# A nanobody against an Oceanospirillaceae Sel1 repeat protein

A lone glutamate stands out among the leucines and basic side chains of a largely helical site on the target, a Sel1 repeat family protein from an Oceanospirillaceae bacterium. The binder is a nanobody (VHH), and each chain is numbered sequentially, with no antibody scheme. Nothing here is measured: all structures and outcomes are predictions.

Target: MHSLHPWQSQVLLSYSLEDEVDMSQSGGHEFKLACQYEYQQSYLRAQFWYQTSARKGHHQGQNNLAVIYALGRVEQASPVDALNWLLKSAEQGDPLAKRNLTCLRIDSQTLSNQRFVI

Starting nanobody: EVQLQASGGGFVQPGGSLRLSCAASGSTFSSSAIGWFRQAPGKEREFVSAIINIGVEISYYADSVKGRFTISRDNSKNTVYLQMNSLRAEDTATYYCAPLADFLSGDRYTYWGQGTQVTVSS

Folding the sequences together gives this model.
């Protein structure tokens, strides 16, 4: 059994179908679609619609996209992308994203694999 | 584009302390998240610490520095600090600071400044 990556937290929180969708932002329809696909465990389709929602600036979409990446629900999950989307969501005031940032463990080797040009 | 300047490095004996500073040159901080990174010759770059301020303050530390390094932010001076205590030879590196999002976007060609050298040797 392989141990979990430090950035994959067991307490990361997502919005679900039962939560109220923030319709004051663009991307609410796509967020709803993504939640439906996630409920069916269709993670690739959920990821597509969360990404569409997140790119439109929808804070709940940004949070849920980040959690899909952080939990490794899709094959090309990136811990860098997860952290970036959580930051964008939290900067908008999203309460789940703020909590998820406090729970996310950052593996220094994972972050150090990003290349700097000096 | 905001350039952040790391300073405060130097030569120190094992067990010693240094405080690094990260300040924006010519403009105020607007980023909610600042990170410290380091690279020793012949080694890959390594994440050290980050501070995020989004209504609450959240700090991250690499396991190798947790308990020895403390990151802090002084908004009145637009400066982020990295207090380094109990320094060890393996902490020897050039230290850089940057907006965390810029590091995380993976732009390998972004220039982060000259950094500040920390050398820990007997």
């Amino acid at each position: 059994m392989h141990s979990l990556h430090p950035w994959q937290s067991q307490v990361l929180l997502s919005y679900s179908l039962e939560d109220e969708v923030d319709m004051s932002q663009s991307g609410g329809h796509e967020f709803k679609l993504a939640c439906q696909y996630e409920y069916q465990q269709s993670y690739l389709r959920a990821q597509f619609w969360y990404q569409t929602s997140a790119r439109k600036g929808h804070h709940q979409g940004q949070n849920n996209l980040a959690v899909i990446y952080a939990l490794g629900r899709v094959e090309q999950a990136s811990p860098v992308d997860a952290l970036n989307w959580l930051l964008k969501s939290a900067e908008q005031g999203d309460p789940l994203a703020k909590r998820n940032l406090t729970c996310l463990r950052i593996d220094s080797q994972t972050l150090s694999n990003q290349r700097f040009v000096i | 584009e905001v350039q952040l300047q790391a300073s405060g490095g130097g030569f120190v004996q094992p067990g010693g302390s240094l405080r690094l500073s990260c300040a924006a040159s010519g403009s105020t901080f607007s980023s909610s998240a600042i990170g410290w990174f380091r690279q020793a010759p012949g080694k890959e770059r390594e994440f050290v610490s980050a501070i995020i301020n989004i209504g609450v303050e959240i700090s991250y530390y690499a396991d190798s520095v947790k308990g020895r390094f403390t990151i802090s932010r002084d908004n009145s001076k637009n400066t982020v600090y990295l207090q380094m205590n109990s320094l060890r030879a393996e902490d020897t590196a050039t230290y850089y600071c940057a907006p965390l999002a810029d590091f995380l976007s993976g732009d390998r060609y972004t220039y982060w400044g000259q950094g500040t050298q920390v050398t820990v040797s007997s």

At the start, the nanobody's Ser32 hydrogen-bonds to that glutamate, Glu91. CDR2 lies against the target's Leu87, Ala90, Lys98, Leu101 and Thr102, while CDR3 and the framework reach its C-terminal stretch. Each mutant is built on the best design so far, called the template, and compared with it.

## 1. CDR3 positions 108 and 109

The mutant with valine in place of Arg108 and tryptophan in place of Tyr109, set against the template, is predicted to be an equivalent binder. Arg108 only grazes the target's Val117. Valine loses that touch and tryptophan picks it up as the pose shifts. Trading one marginal contact for another seems to matter little, and the template stays.

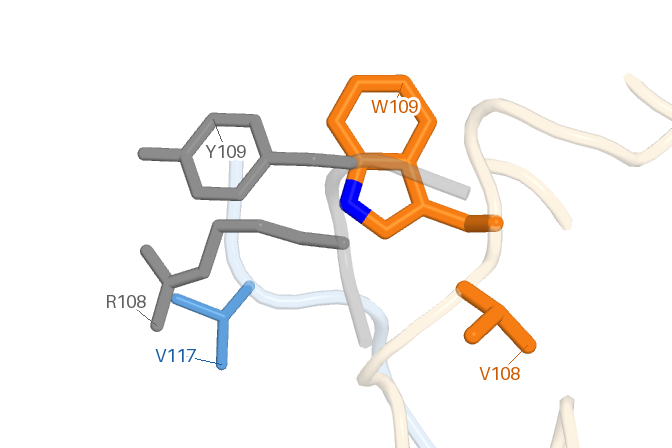
Positions 108 and 109 near the target's Val117, with the old binder laid onto the new pose; old side chains are gray, new ones orange and target residues blue. Dashes in these pictures mark polar contacts in a single prediction; a bond that most other predictions lack is treated as absent in the text.

## 2. CDR3 positions 101 and 103

The model says serine in place of Ala101, with methionine in place of Phe103, strengthens the interface. Serine brushes the target's Asn84, as alanine does. Phenylalanine packs against the target's Leu111, Gln114 and Phe116, whereas methionine only skims the last two, so the local contacts do not explain the gain. The pose shifts, bringing the binder's Phe47 onto the target's Ser112 and its Ile54 onto the target's Leu101. Both mutations enter the template.

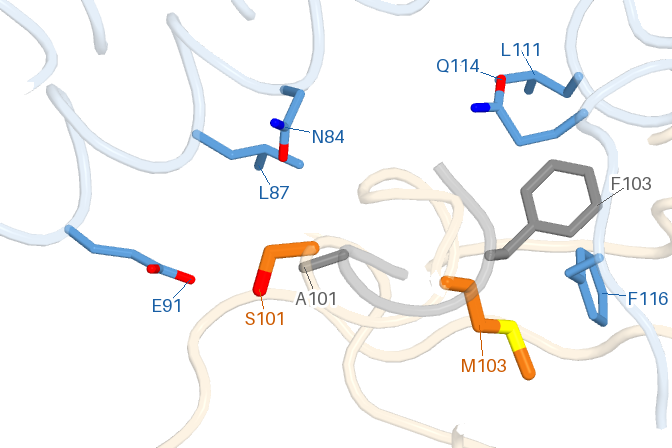
Ser101 and Met103 with the target's Asn84, Leu87, Glu91, Leu111, Gln114 and Phe116.

## 3. CDR1 position 31 and CDR3 position 107

With asparagine in place of both Ser31 and Asp107, the binder is expected to track the template closely. Position 31 loses a faint touch on the target's Glu91, and position 107 gains one on its Phe116. Both lie at the fringe in this pose, where polar swaps plausibly cost little. Neither mutation is kept.

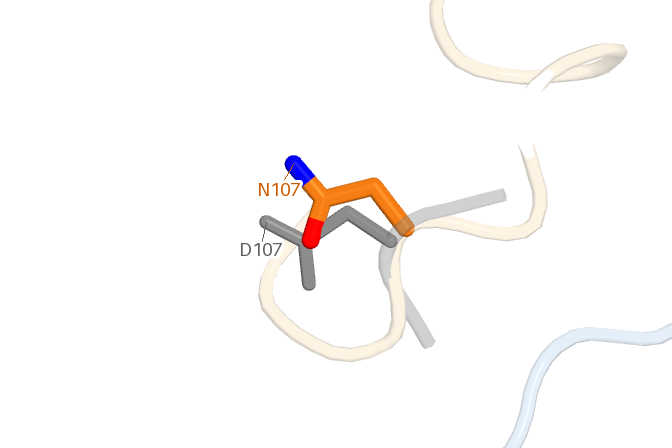
Asparagine in place of Asp107, with no target residue close enough to draw.

## 4. CDR1 position 31 and CDR3 position 103

This mutant carries asparagine in place of Ser31 and tryptophan in place of Met103; predicted affinity rises relative to the template. Where methionine skims the target's Gln114 and Phe116, tryptophan packs against both and hydrogen-bonds to the backbone of its Leu111. The indole offers a broad face and an NH donor together. Asn31 makes no steady contact, so tryptophan is the likelier contributor, though it is not tested alone. Both mutations carry forward.

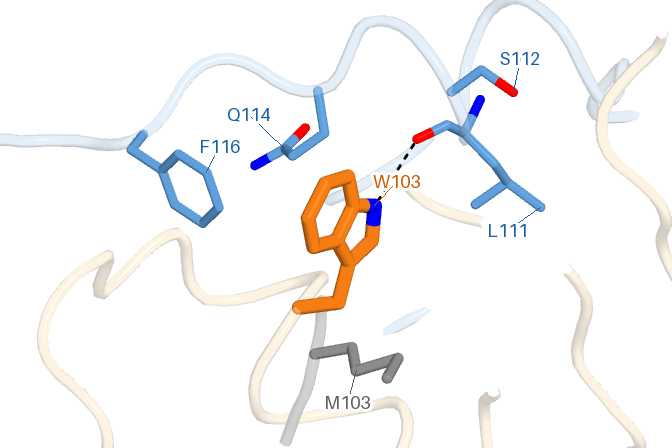
Tryptophan in place of Met103, with the target's Leu111, Ser112, Gln114 and Phe116.

## 5. CDR3 positions 101 and 104

It seems from the prediction that the mutant with glutamine in place of Ser101 and tyrosine in place of Leu104 binds far less strongly than the template. Glutamine, like serine, just brushes the target's Asn84. Leucine nestles against the target's Val80, Leu83 and Asn84 and makes a backbone hydrogen bond to its Gln114. Tyrosine packs against Val80, Leu111 and Gln114 instead, without that bond. The ring may be too long for the leucine's niche. The template is unchanged.

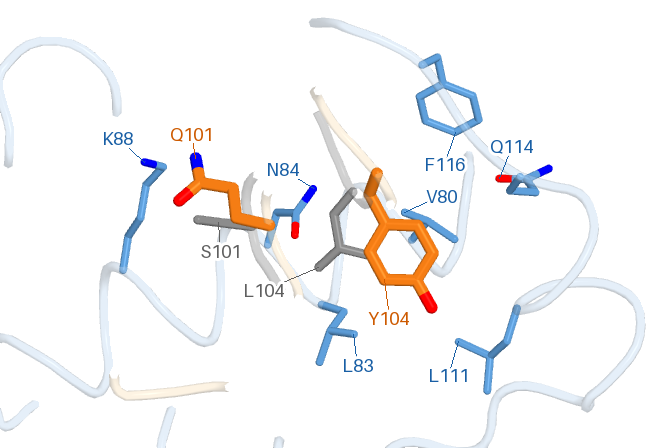
Gln101 and Tyr104 with the target's Val80, Leu83, Asn84, Lys88, Leu111, Gln114 and Phe116.

## 6. CDR2 position 55 and CDR3 position 107

Here aspartate in place of Gly55 and asparagine in place of Asp107 are evaluated, and the result is a tighter predicted binder than the template. Glycine has no steady contact, but aspartate packs against the target's Lys98 and forms a salt bridge with it. Position 107 grazes the target's Phe116 either way. The charge pair is the probable source of the gain, since Asn107 is also part of the neutral mutant 3. The template takes both.

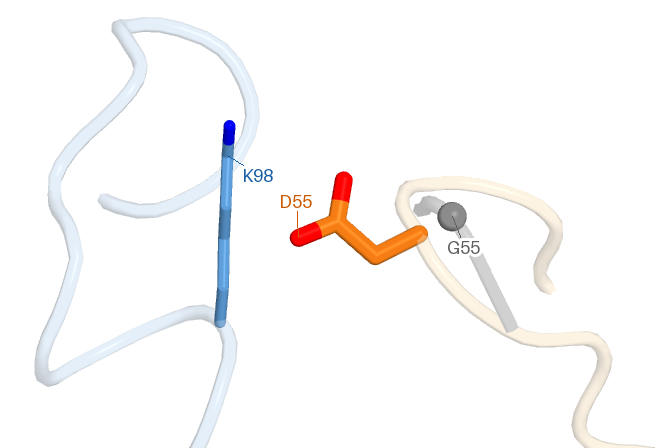
Aspartate in place of Gly55, beside the target's Lys98.

## 7. CDR1 positions 32 and 33

The mutant with phenylalanine in place of Ser32 and lysine in place of Ala33, set against the template, is a far weaker binder by prediction. In the template, Ser32 rests on the target's Glu91 and Ala33 on its Leu87. The mutant cannot be placed reliably, so it has no contacts to interpret. A long, charged lysine could be hard to fit against a leucine, but the two mutations are not separated. Both are dropped.

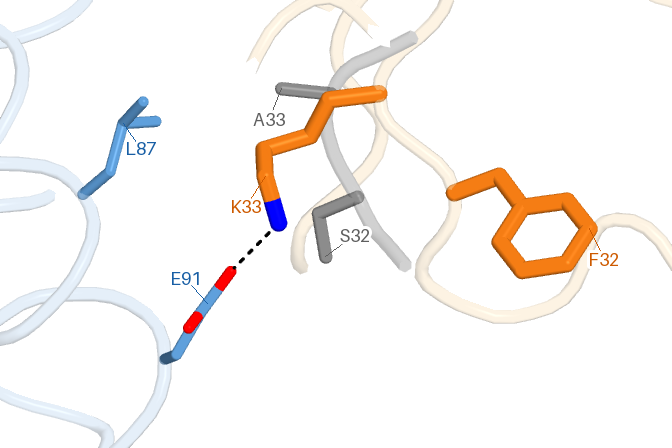
Positions 32 and 33, mutated to phenylalanine and lysine, with the target's Leu87 and Glu91.

## 8. Positions 32, 54 and 110

The model says that tyrosine in place of Ser32, valine in place of Ile54 and glycine in place of Thr110 together strengthen the interface. The pose shifts. Tyrosine keeps the packing on the target's Glu91, and the binder's Asn31 now packs there too, hydrogen-bonding to the glutamate's backbone. Isoleucine lies on the target's Ala90 and Lys98, while the shorter valine settles on its Leu101 and Thr102. Position 110 makes no steady contact either way.

The binder's Ile52 also moves from the target's Leu87 to its Leu101, while Ala33 leaves Leu87 and Asp55 stops packing on Lys98. The gain may come from this reseating as a whole. All three mutations join the template.

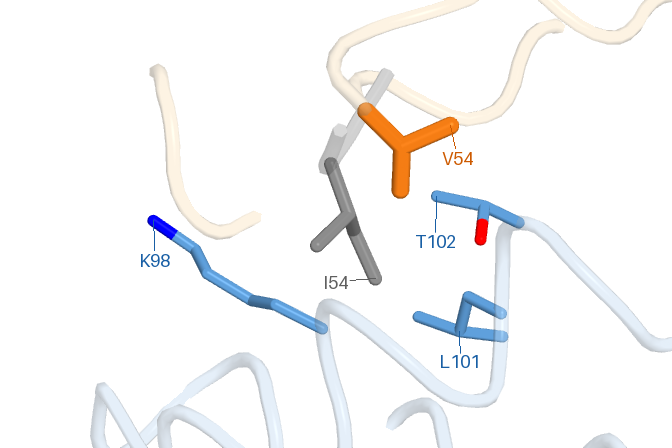
Valine in place of Ile54, with the target's Lys98, Leu101 and Thr102 and the old binder laid onto the new pose.

## 9. CDR1 positions 30 to 32

With threonine in place of Ser30, alanine in place of Asn31 and asparagine in place of Tyr32, the binder is expected to underperform the template by a wide margin. Asn31 hydrogen-bonds to both the target's Glu91 backbone and its Lys98, which alanine's methyl cannot do. Asn32 merely skims the target's Ala90 and Glu91, and Thr30 loses serine's faint touch on Lys98. CDR1 appears to lose its anchor, and the template stands.

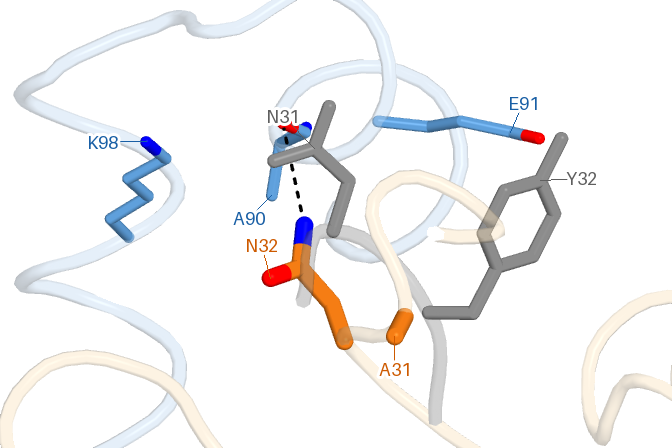
Ala31 and Asn32 with the target's Ala90, Glu91 and Lys98, the old binder laid onto the new pose.

## 10. CDR2 position 58 and CDR3 position 105

This mutant has serine in place of Ile58 and glycine in place of Ser105; computed affinity falls relative to the template. Isoleucine packs against the target's Thr102 and Arg105, and serine makes no steady contact. The binder's Ser105 hydrogen-bonds to the target's Asn84 and Lys88, whereas glycine, lacking a hydroxyl, only brushes Asn84. Either loss could account for the decline, and neither mutation is kept.

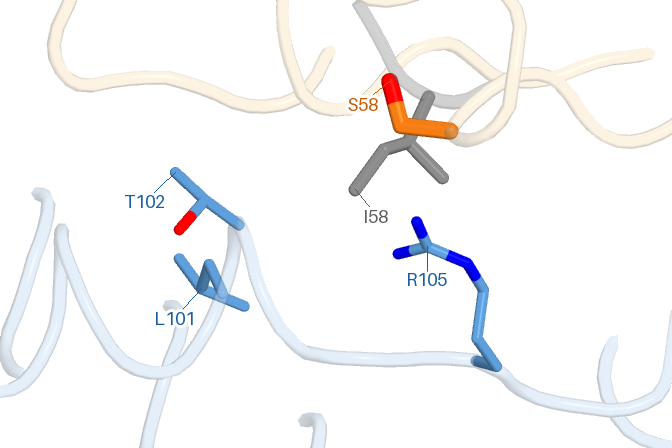
Serine in place of Ile58, with the target's Leu101, Thr102 and Arg105.

## 11. CDR3 positions 101 and 103

It seems that the mutant with asparagine in place of Ser101 and leucine in place of Trp103 binds far less strongly than the template, as modelled. In the current pose, Ser101 packs on the target's Leu87 and hydrogen-bonds to its Glu91; asparagine keeps only the packing. Tryptophan by now just grazes the target's Leu111 and Gln114, and leucine packs on Phe116 instead. The pose shifts and the binder's Asn31 also loses its bond to Glu91, so a loosened hold on the glutamate may be the cause. The template stays.

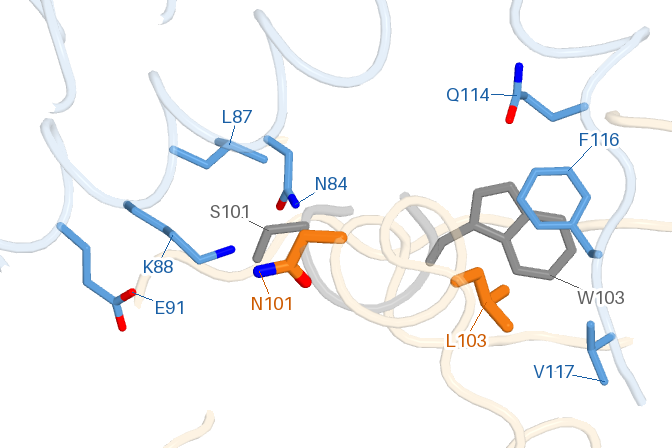
Asn101 and Leu103 with the target's Asn84, Leu87, Lys88, Glu91, Gln114, Phe116 and Val117.

## 12. CDR1 position 32 and CDR2 position 53

Arginine in place of Tyr32 and serine in place of Asn53 are evaluated next, and they give a much looser predicted binder than the template. Arginine packs on the target's Glu91 as tyrosine does, but no salt bridge appears despite the opposite charges. Position 53 has no steady contact in either form. The binder's Asn31 comes away from Glu91 and its Ile52 returns to the target's Leu87, suggesting that the template's seating is disturbed. Both mutations are discarded.

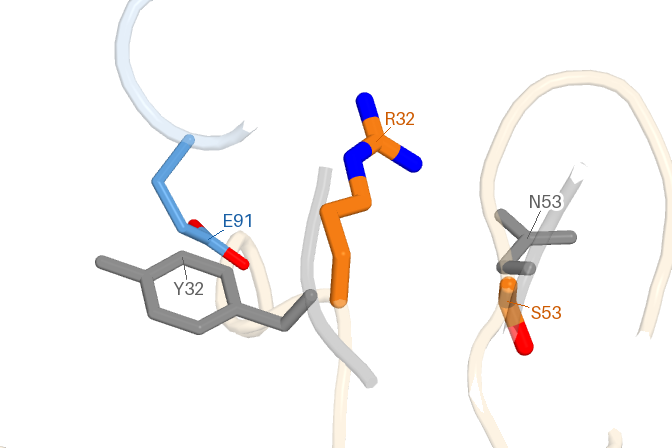
Arg32 and Ser53 with the target's Glu91.

## 13. CDR2 position 58 and CDR3 position 105

The mutant with aspartate in place of Ile58 and glycine in place of Ser105, set against the template, is predicted to be a far weaker binder. No trustworthy pose emerges. It differs from mutant 10 only at position 58 and falls further, so aspartate appears to suit this spot less than serine does. Although the target's Arg105 is close, a short carboxylate may be a poor substitute for isoleucine's nonpolar packing. The template is retained.

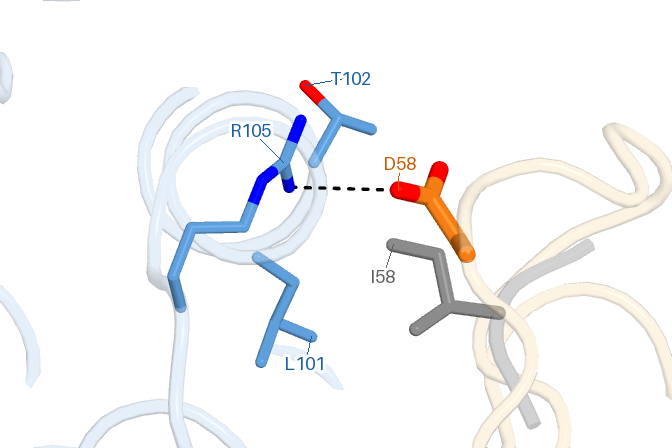
Position 58, mutated to aspartate, with the target's Leu101, Thr102 and Arg105.

## 14. CDR3 positions 100 and 108

The model says valine in place of Leu100, with phenylalanine in place of Arg108, greatly weakens the interface. Both leucine and valine pack on the target's Leu87. Arg108, marginal in mutant 1, now lies along the target's Gln114 and Arg115 and hydrogen-bonds to the latter's backbone. Phenylalanine has no side-chain donor and packs on the target's Phe116 instead, while the binder's Asn31 lets go of Glu91. The arginine's value probably depends on the pose. Neither mutation carries forward.

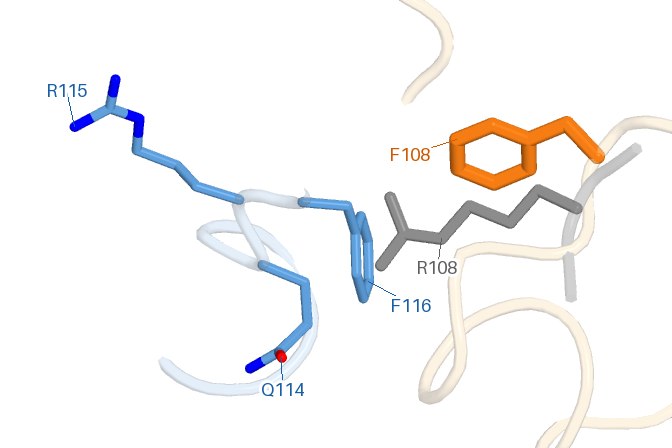
Phenylalanine in place of Arg108, with the target's Gln114, Arg115 and Phe116.

## 15. CDR3 positions 104 and 105

With methionine in place of Leu104 and threonine in place of Ser105, the binder is expected to fall far short of the template. Methionine keeps leucine's packing on the target's Val80, Leu83 and Asn84 and adds Leu111. Threonine retains a hydroxyl yet loses the hydrogen bonds to the target's Asn84 and Lys88, only skimming Asn84 and Phe116. Its extra methyl may misalign the hydroxyl, though methionine could also displace the loop. The template is unchanged.

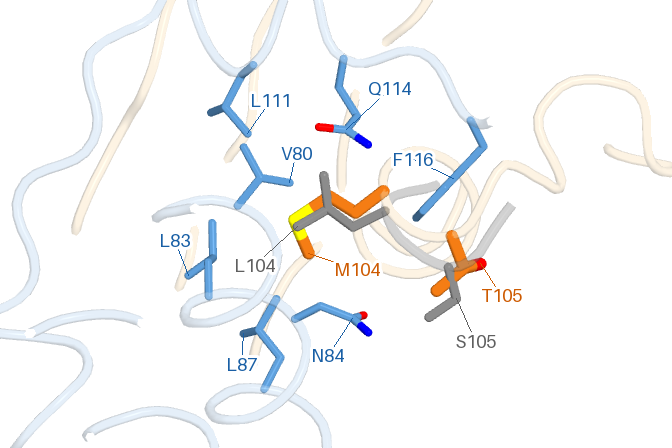
Met104 and Thr105 with the target's Val80, Leu83, Asn84, Leu87, Leu111, Gln114 and Phe116.

## 16. CDR2 positions 52 and 58

This mutant carries valine in place of Ile52 and glutamate in place of Ile58; predicted affinity drops steeply relative to the template. Valine loses isoleucine's contact with the target's Leu101. Glutamate forms a salt bridge with the target's Arg105 but gives up the packing there and on Thr102. The binder's Asn31 and Ser101 also lose their hydrogen bonds to Glu91, and its Ser105 the one to Lys88. The new charge pair apparently cannot repay these losses, and both mutations are dropped.

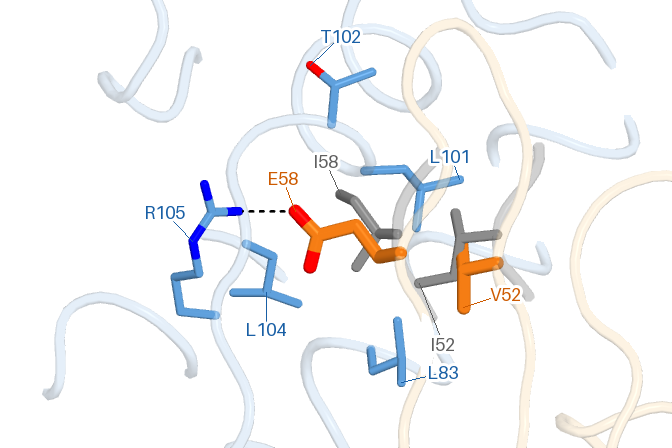
Val52 and Glu58 with the target's Leu83, Leu101, Thr102, Leu104 and Arg105.

## What the target wants from a binder

The best design overall is mutant 8, which has a confidently modelled interface and is predicted to bind far better than the start. It carries Asn31, Tyr32, Val54, Asp55, Ser101, Trp103, Asn107 and Gly110.

Final nanobody: EVQLQASGGGFVQPGGSLRLSCAASGSTFSNYAIGWFRQAPGKEREFVSAIINVDVEISYYADSVKGRFTISRDNSKNTVYLQMNSLRAEDTATYYCAPLSDWLSGNRYGYWGQGTQVTVSS

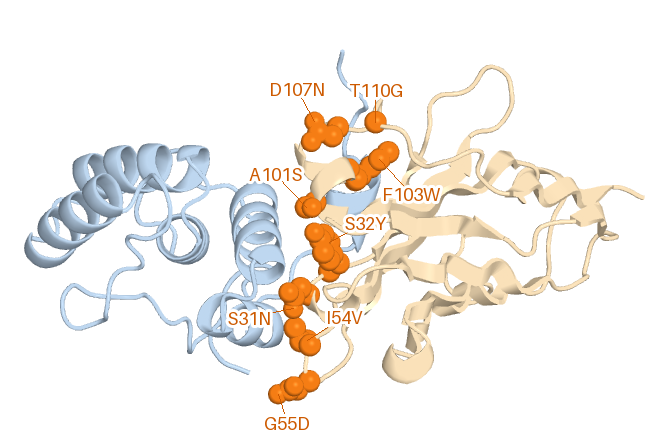
The final complex, with the target pale blue, the binder pale orange and side chains that differ from the start as orange spheres.

The predictions favor neutral hydrogen-bonding groups around the target's Glu91 and Lys88: the binder's Asn31, Ser101 and Ser105, with Tyr32 packed against the glutamate. They favor aliphatic side chains on the neighboring helical surfaces. The binder's Ile52, Val54 and Ile58 cover the target's Leu101, Thr102 and Arg105, its Leu100 rests on Leu87, and its Leu104 fits against Val80, Leu83 and Asn84.

Toward the target's C-terminus, the binder's Arg108 bonds to the backbone of Arg115, and framework aromatics Phe47 and Tyr60 cover Leu111. Trp103 and Asp55 arrive with predicted gains but are not among the main contacts of the final pose.

Since every mutant combines mutations, the cautions are inferences. The predictions disfavor small polar or acidic residues at binder position 58, lysine at 33, larger side chains at 101 and 104, and replacing Ser105. Above all, they disfavor trading established packing or the hydrogen bonds around Glu91 for a nearby opposite charge.